Interviewer: The target is pseudouridine synthase from Mycoplasmopsis felis: MIRIDKYISSMTDYSRNDVKKLIKNKKIKVNNVFINKIININQTDQIFINEQLLVQKPKHIYLLMNKPNGYICANNDKINHTVFDLLDSYYLTYKGLHTVGRLDKDTEGLLIITNDGNFTHNVLSPNKHIHKTYYVII

The starting design is a 79-residue minibinder: MKAKLIPDGLDPAYSANIVLPVTKDEALKFLEEGGEVEIRPYPDPNDPDHVIVEMTIVVDGVIKSDTKSHPLKNLKLVN

A model of the two together, with the target as the first chain:
Amino acid sequence: MIRIDKYISSMTDYSRNDVKKLIKNKKIKVNNVFINKIININQTDQIFINEQLLVQKPKHIYLLMNKPNGYICANNDKINHTVFDLLDSYYLTYKGLHTVGRLDKDTEGLLIITNDGNFTHNVLSPNKHIHKTYYVII
Amino acid sequence: MKAKLIPDGLDPAYSANIVLPVTKDEALKFLEEGGEVEIRPYPDPNDPDHVIVEMTIVVDGVIKSDTKSHPLKNLKLVN
Repeated sequence: MIRIDKYISSMTDYSRNDVKKLIKNKKIKVNNVFINKIININQTDQIFINEQLLVQKPKHIYLLMNKPNGYICANNDKINHTVFDLLDSYYLTYKGLHTVGRLDKDTEGLLIITNDGNFTHNVLSPNKHIHKTYYVII
Repeated sequence: MKAKLIPDGLDPAYSANIVLPVTKDEALKFLEEGGEVEIRPYPDPNDPDHVIVEMTIVVDGVIKSDTKSHPLKNLKLVN
């Protein structure tokens, strides 16, 4: 279980103090009930903030991208566009995103993007057989 | 659609830039076993200036897909 103010602040732009104000003003529901104090929640609890459902955000995500040519597999670059420039802003709210393997700038192909560092480390281990990802256009 | 249907000013970045969220197990299967993906552009029936780009994956007979609408001027057709 986790305190709701810590949970919401980790998933939104609200500070923990902002969350306390929202609770005081009856702007937060948990399981269809307004709360009036800090509570502990489970990750399965349904939370509304200002009548909008807080989307349950998994700790780790895994994205399959069809990488176009002209983009590099780097988190930042001052000159070249990166594959992260192709992501919807929702995905960019996840911290620690990186590519699993690398494709050259002028290469097209399937690419996995994740924030699960253990997944990436295990997949790229020299002791594993790693298949190249493929794509087919019909 | 073929690569020869490119309007002026179309950015190559839009030709097939769909991102499909997958599970951890699906990601592993693609990396360990290999996989295929189908990318299918087709005209938006409700908007003639747009193309719907559909990305479909098949892993162990499980089909997963998503679509994104793109302005036609933003497509580069590839050979």

All structures and binding effects here are computed predictions, not measurements.

Is I39F a gain-of-affinity mutation?

Designer: No, predicted affinity is about unchanged. In the binder's second strand, isoleucine and phenylalanine both rest against target N66, so the ring seems to add little. Binder E38 also loses contact with target I138. The starting design remains the incumbent.

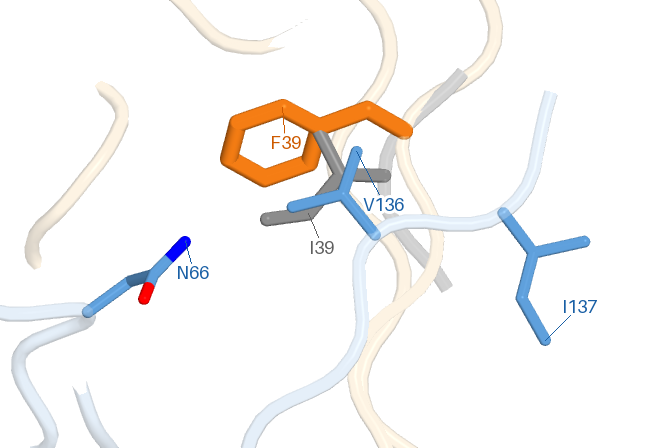
I39F overlaid near target N66, V136 and I137, with the old side chain gray, the new one orange and target residues blue. Dashes in these pictures mark polar contacts in a single prediction; the discussion ignores those that don't recur across predictions.

Interviewer: After E32H, does the binder attach better?

Designer: No, it is predicted to attach about as before. In the first helix, the glutamate grazes target H129, while the histidine mutant makes a backbone hydrogen bond to target H131. Binder I18 also meets target L86, but these additions bring no clear benefit, so E32 stays.

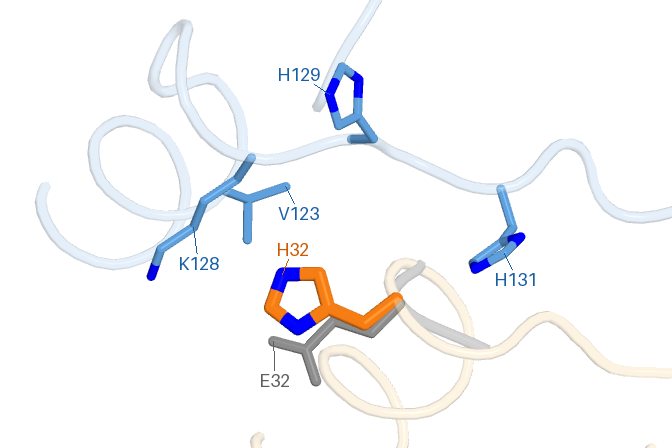
E32H beside target V123, K128, H129 and H131.

Interviewer: Would I39K bind more weakly than the incumbent, or more strongly?

Designer: Probably neither; the predictions are roughly equal. Lysine only skims target N66 and the stretch from Y135 to I138. Isoleucine's closer contact with N66 therefore seems dispensable, although the incumbent keeps it.

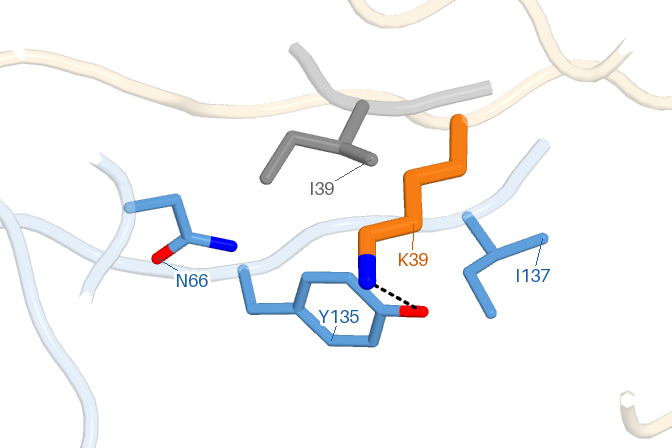
I39K with target N66, Y135 and I137.

Interviewer: How would you tag L31Q/E38L/V78I: better, worse or tie?

Designer: A predicted tie, so none carries forward. Helix residue L31 touches target I112, F119 and V123 and shares a backbone hydrogen bond with H131. Glutamine keeps only I112 and adds V100. Position 38 shifts from target I138 to I137, loop position 78 has no lasting contact, and binder A27 gains target Y62. Gains may be offsetting losses.

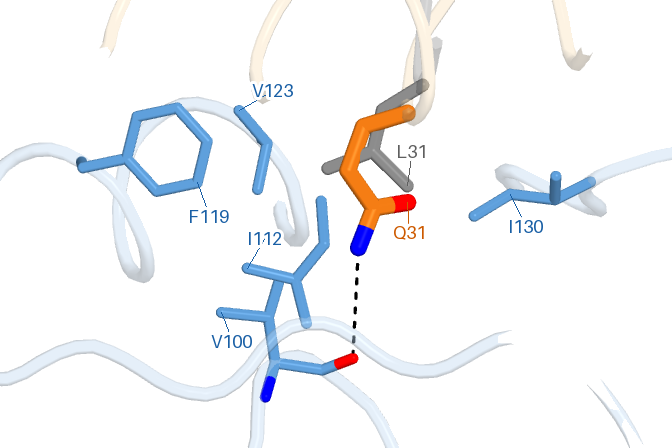
L31Q overlaid among target V100, I112, F119, V123 and I130.

Interviewer: Before I put E33G on the order sheet, does it hurt binding?

Designer: No, it is predicted to help, and this mutant becomes the incumbent. Neither residue holds a contact with the target, so contacts don't explain the gain. Glycine allows backbone angles that other residues find difficult, which might suit this loop after the helix.

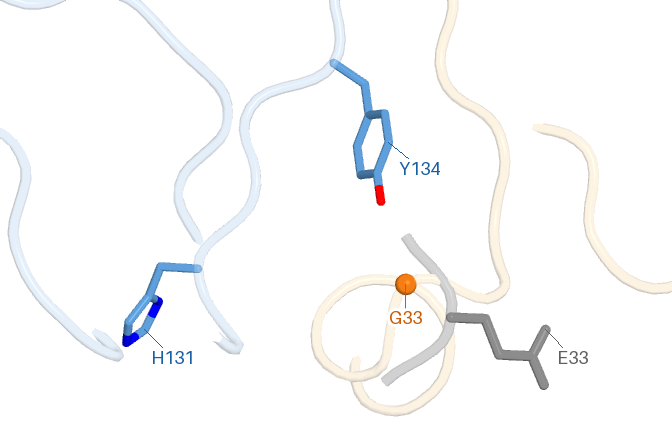
E33G with target H131 and Y134.

Interviewer: Does V19F/T23I/I39E gain affinity?

Designer: No, it reduces predicted affinity and is dropped. In the first strand, F19 keeps valine's contacts with target L63, M65 and L87 and adds Y91. Loop position 23 still grazes target Y62, and E39 hydrogen-bonds to target N66.

The pose shifts, however. Binder K4 gains a salt bridge to target E108 and binder I18 meets P68, while binder N17 and M55 lose target L86 and L64, respectively. The larger ring may displace the binder, but no mutation is isolated here.

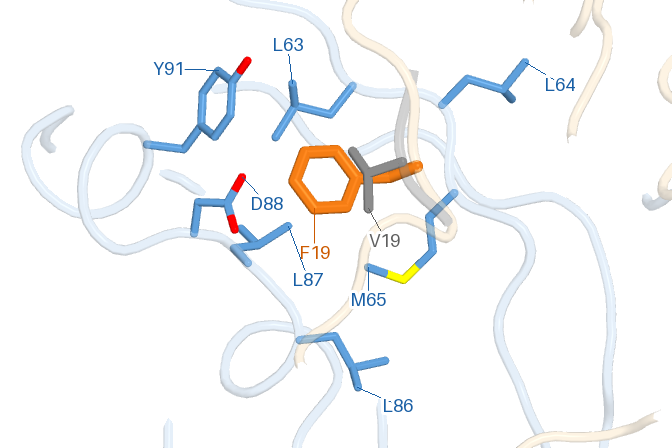
V19F among target L63, M65, L87 and Y91.

Interviewer: Does the binder attach better with V22Y?

Designer: No, it is predicted to attach far less well, so valine stays. This loop residue shares a backbone hydrogen bond with target Y62 and nestles against Y62 and L64. The mutant cannot be placed reliably on the target. My inference is that tyrosine is too bulky where the backbones come so close.

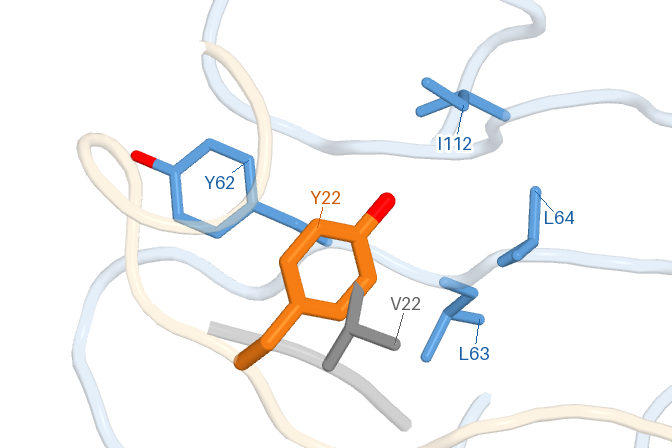
V22Y with target Y62, L63, L64 and I112.

Interviewer: Would P7D/E38Q/R40M be weaker or stronger than the incumbent?

Designer: Roughly equal in the prediction, so the incumbent stands. Loop residue P7 brushes target N69, and strand residues E38 and R40 brush target I138. Their replacements lose even that, while binder K4 pairs with target E108. Such marginal contacts seem to matter little.

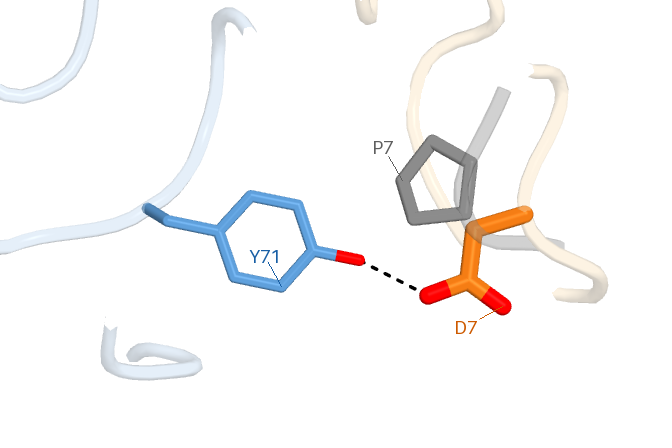
P7D overlaid near target Y71.

Interviewer: Better, worse or tie for K2R/N17K/P21R?

Designer: Worse, by prediction, and it is set aside. Loop position 2 moves from target I137 to I138. Loop position 17 trades packing against target L86 for a salt bridge with D88. In the first strand, R21 lies against target I61 and L63, where proline only skims Y62, L63 and Y91. Binder K4 also pairs with target E108.

Exposed salt bridges often repay little, and losing proline's rigidity could be costly, but the effects can't be separated.

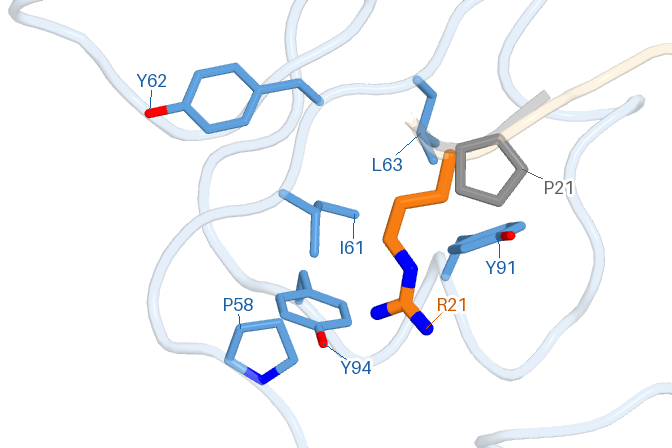
P21R with target I61, Y62, L63 and Y91.

Interviewer: Before I order A13K/Y14T/I18L, does it hurt binding?

Designer: Yes, predicted binding suffers, so leave it off. Loop positions 13 and 14 have no stable target contact before or after. Strand position 18 keeps its backbone hydrogen bond with target N66, and binder K4 gains the salt bridge to target E108. These contacts don't account for the loss.

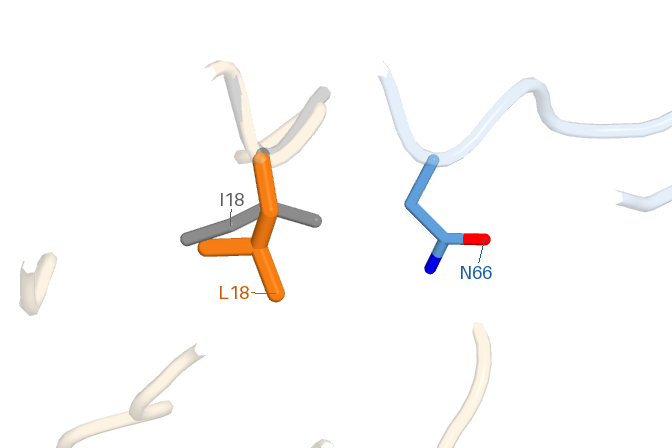
I18L beside target N66.

Interviewer: Is K24E/L28Y/E38H a gain in affinity?

Designer: No, computed affinity falls, and the incumbent stays. Helix residue K24 lies against target Y62 and F119 and forms a salt bridge with D116. Glutamate keeps the packing but puts a negative charge beside that aspartate. Y28 adds target V123 to its F119 contact, and H38 settles against target I137. Charge repulsion is a plausible cause, though the other mutations may contribute.

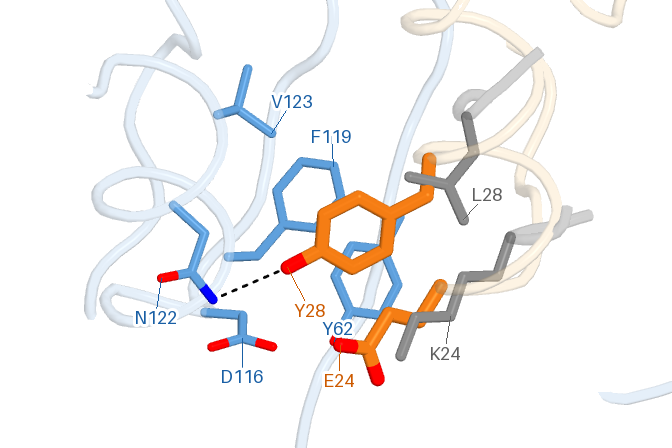
K24E/L28Y with target Y62, D116, F119 and V123.

Interviewer: After P12E, does the binder attach better?

Designer: Yes, it is predicted to attach better, and P12E joins E33G in the incumbent. The pose shifts, yet neither proline nor glutamate has a lasting target contact. Freeing the loop's backbone might let the binder settle differently, but no direct contact explains the gain.

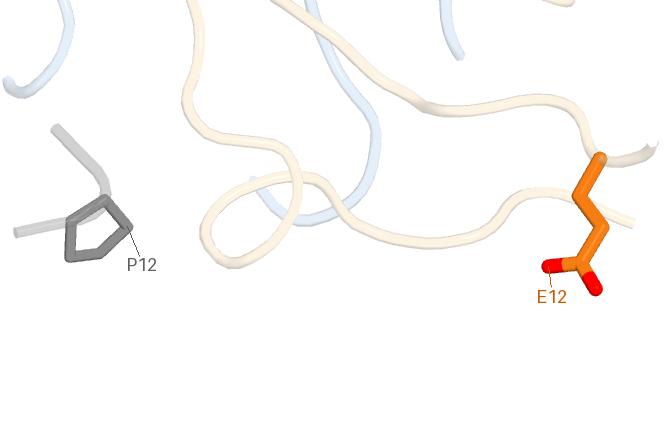
P12E overlaid, with no target residue close enough to draw.

Interviewer: Would M1L/L5S/K76L bind more weakly or more strongly?

Designer: More weakly, the prediction suggests, so it isn't kept. All three sit in loops. L1 gains contact with target Y135, where methionine has no regular partner, and positions 5 and 76 remain off the interface. The contacts leave the decline unexplained.

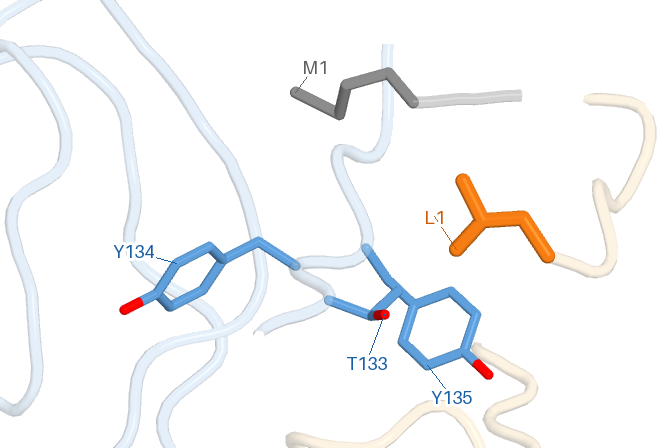
M1L overlaid beside target T133, Y134 and Y135.

Interviewer: Which tag fits V22I/F30L/H50I: better, worse or tie?

Designer: Better, as modelled, and all three enter the incumbent. I22 retains the backbone hydrogen bond and packing with target Y62 and reaches L64, which valine no longer does after P12E. In the helix, L30 only grazes target L64 and T133, whereas phenylalanine leans firmly on L64. Binder V37 now meets L64 too, and position 50, in the third strand, stays off the interface.

Repacking around target L64 may be the benefit, but no single mutation can take the credit.

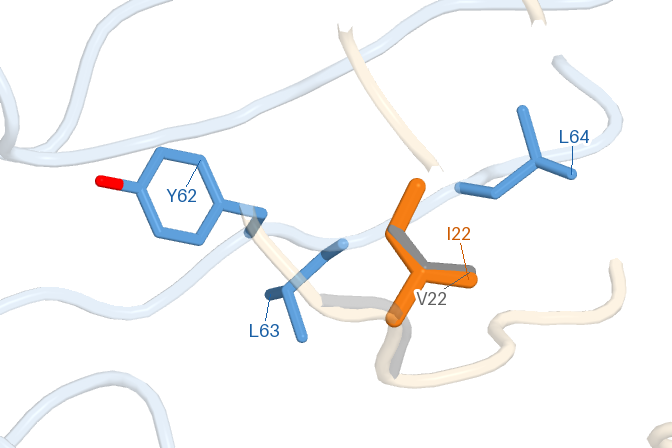
V22I with target Y62, L63 and L64.

Interviewer: If I order K4L/L28M/R40N, does binding suffer?

Designer: No, it is predicted to be essentially neutral, and the incumbent is unchanged. Helix residue L28 now only brushes target F119 and V123, while the longer methionine sits against both and I130. L4 skims target E108, and position 40 has no lasting contact either way. The fuller hydrophobic packing yields no net gain in this combination.

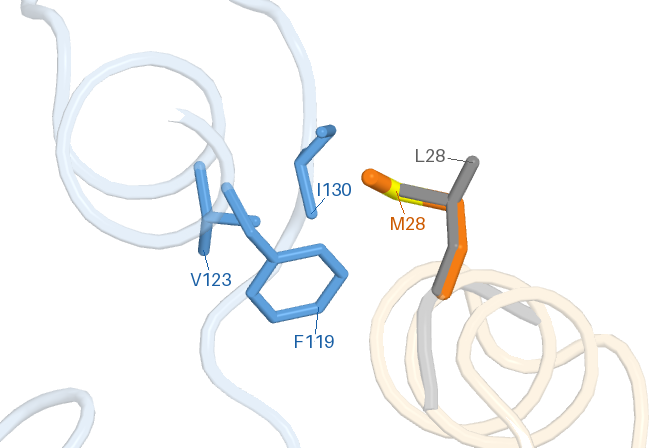
L28M with target F119, V123 and I130.

Interviewer: Does A27W/E36R/I39E increase affinity?

Designer: No, predicted affinity drops sharply, and the mutant is discarded. The small helix residue A27 fits against target Y62 and F119; tryptophan meets I112 and F119 in a shifted pose. R36 grazes target H131. E39 hydrogen-bonds to target N66, lies against K132 and Y134, forms a salt bridge with K132 and pairs with the backbone of T133 and Y135. Binder K4, L30 and V37 gain target E108, I130 and H131, respectively.

However, binder S15 loses its hydrogen bond to target N69, and binder A16 and I18 lose theirs to N66. Tryptophan may force the binder out of register, and the new contacts apparently can't compensate.

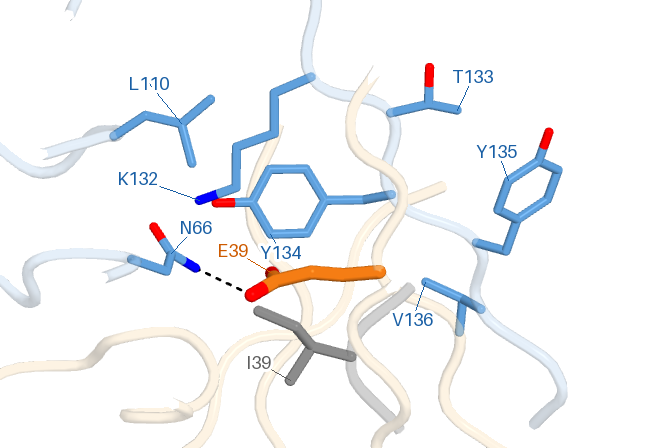
I39E among target N66, K132, T133, Y134 and Y135.

Interviewer: Does A3V/S15L/T23V make the binder attach better?

Designer: No, it is expected to attach far less well, and it isn't kept. No reliable bound arrangement emerges. Among these loop residues, A3 has no stable contact and T23 just brushes target Y62, but S15 rests against target P68 and hydrogen-bonds to the backbone of N69. Leucine's side chain cannot make that bond, so S15L is my main suspect, though it isn't isolated.

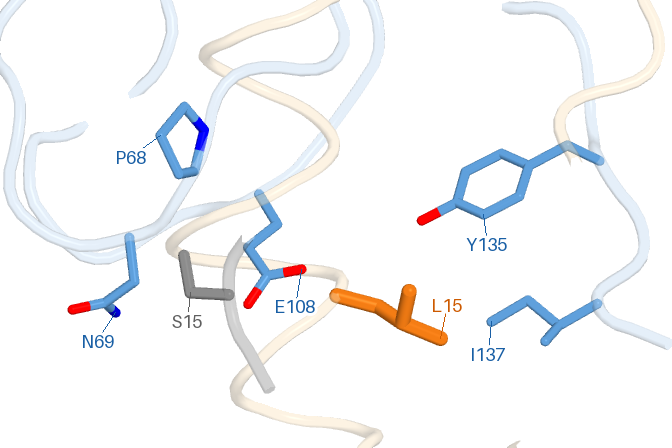
S15L laid onto the earlier pose, near target P68, N69 and E108.

Interviewer: Would A13F be weaker or stronger?

Designer: Probably neither; computed binding is about equal, so alanine stays. Neither residue engages the target from this loop. Elsewhere, binder M1 gains target L111 and I112 and a backbone hydrogen bond with T133, while binder V37 loses target L64. Those changes may cancel.

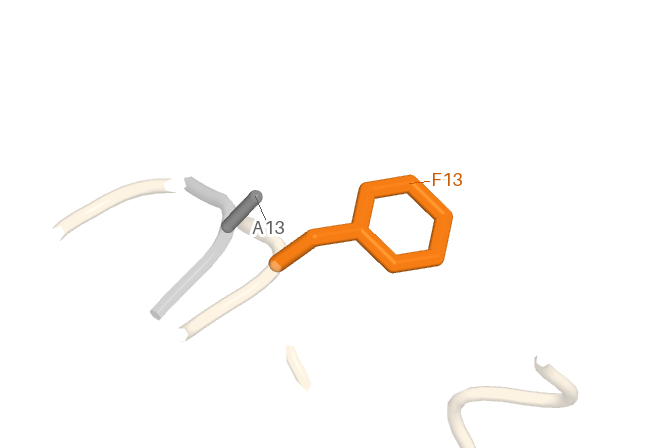
A13F, with no target residue near enough to show.

Interviewer: Before K24Y goes on the order sheet, does it hurt binding?

Designer: No, it is essentially neutral in the prediction, and lysine stays. Tyrosine preserves the packing against target Y62 and F119 without the salt bridge to D116. That suggests the bridge is replaceable, and that any harm from K24E comes more from repulsion than from losing it.

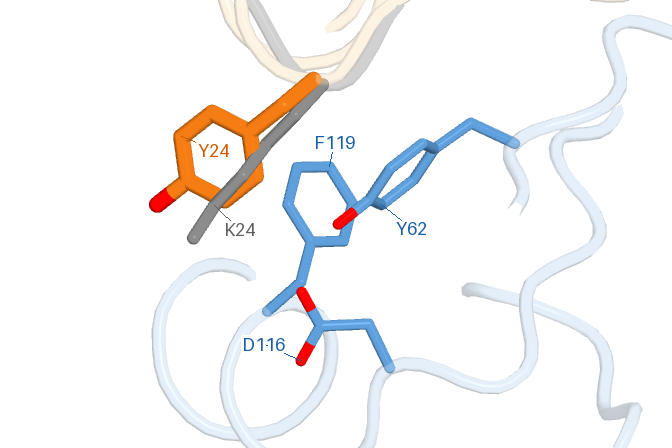
K24Y with target Y62, D116 and F119.

Interviewer: Which design is best overall?

Designer: The one carrying P12E/V22I/F30L/E33G/H50I. It is predicted to bind far better than the start, with a confidently modelled interface.

Its sequence is: MKAKLIPDGLDEAYSANIVLPITKDEALKLLEGGGEVEIRPYPDPNDPDIVIVEMTIVVDGVIKSDTKSHPLKNLKLVN

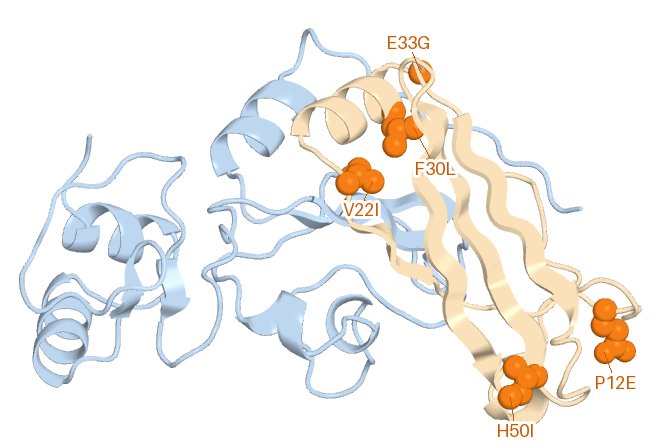
The final complex, with the target pale blue, the binder pale orange and side chains that differ from the start as orange spheres.

Interviewer: What does this target want from a binder?

Designer: The predictions favor backbone pairing along the target's strand from Y62 to N66, through binder I18, L20 and I22. Binder A16 extends the hydrogen bonding, and a small polar residue, S15, reaches the backbone of target N69.

Around that, they favor moderately sized hydrophobic side chains: binder V19 against target L63, M65 and L87, and binder I22, V37 and M55 around target L64. In the helix, they favor a small residue at 27 and lysine or tyrosine at 24 against target Y62 and F119, with L31 covering target I112, F119 and V123. Position 39 accepts isoleucine, phenylalanine or lysine. Off the interface, glycine at 33 and glutamate at 12 improve predicted binding.

The predictions argue against tyrosine at 22. With less certainty, because these come in combinations, they also disfavor bulky residues at 15, 19 and 27, and glutamate at 24 or 39. Above all, they favor preserving the strand pairing over collecting extra contacts elsewhere.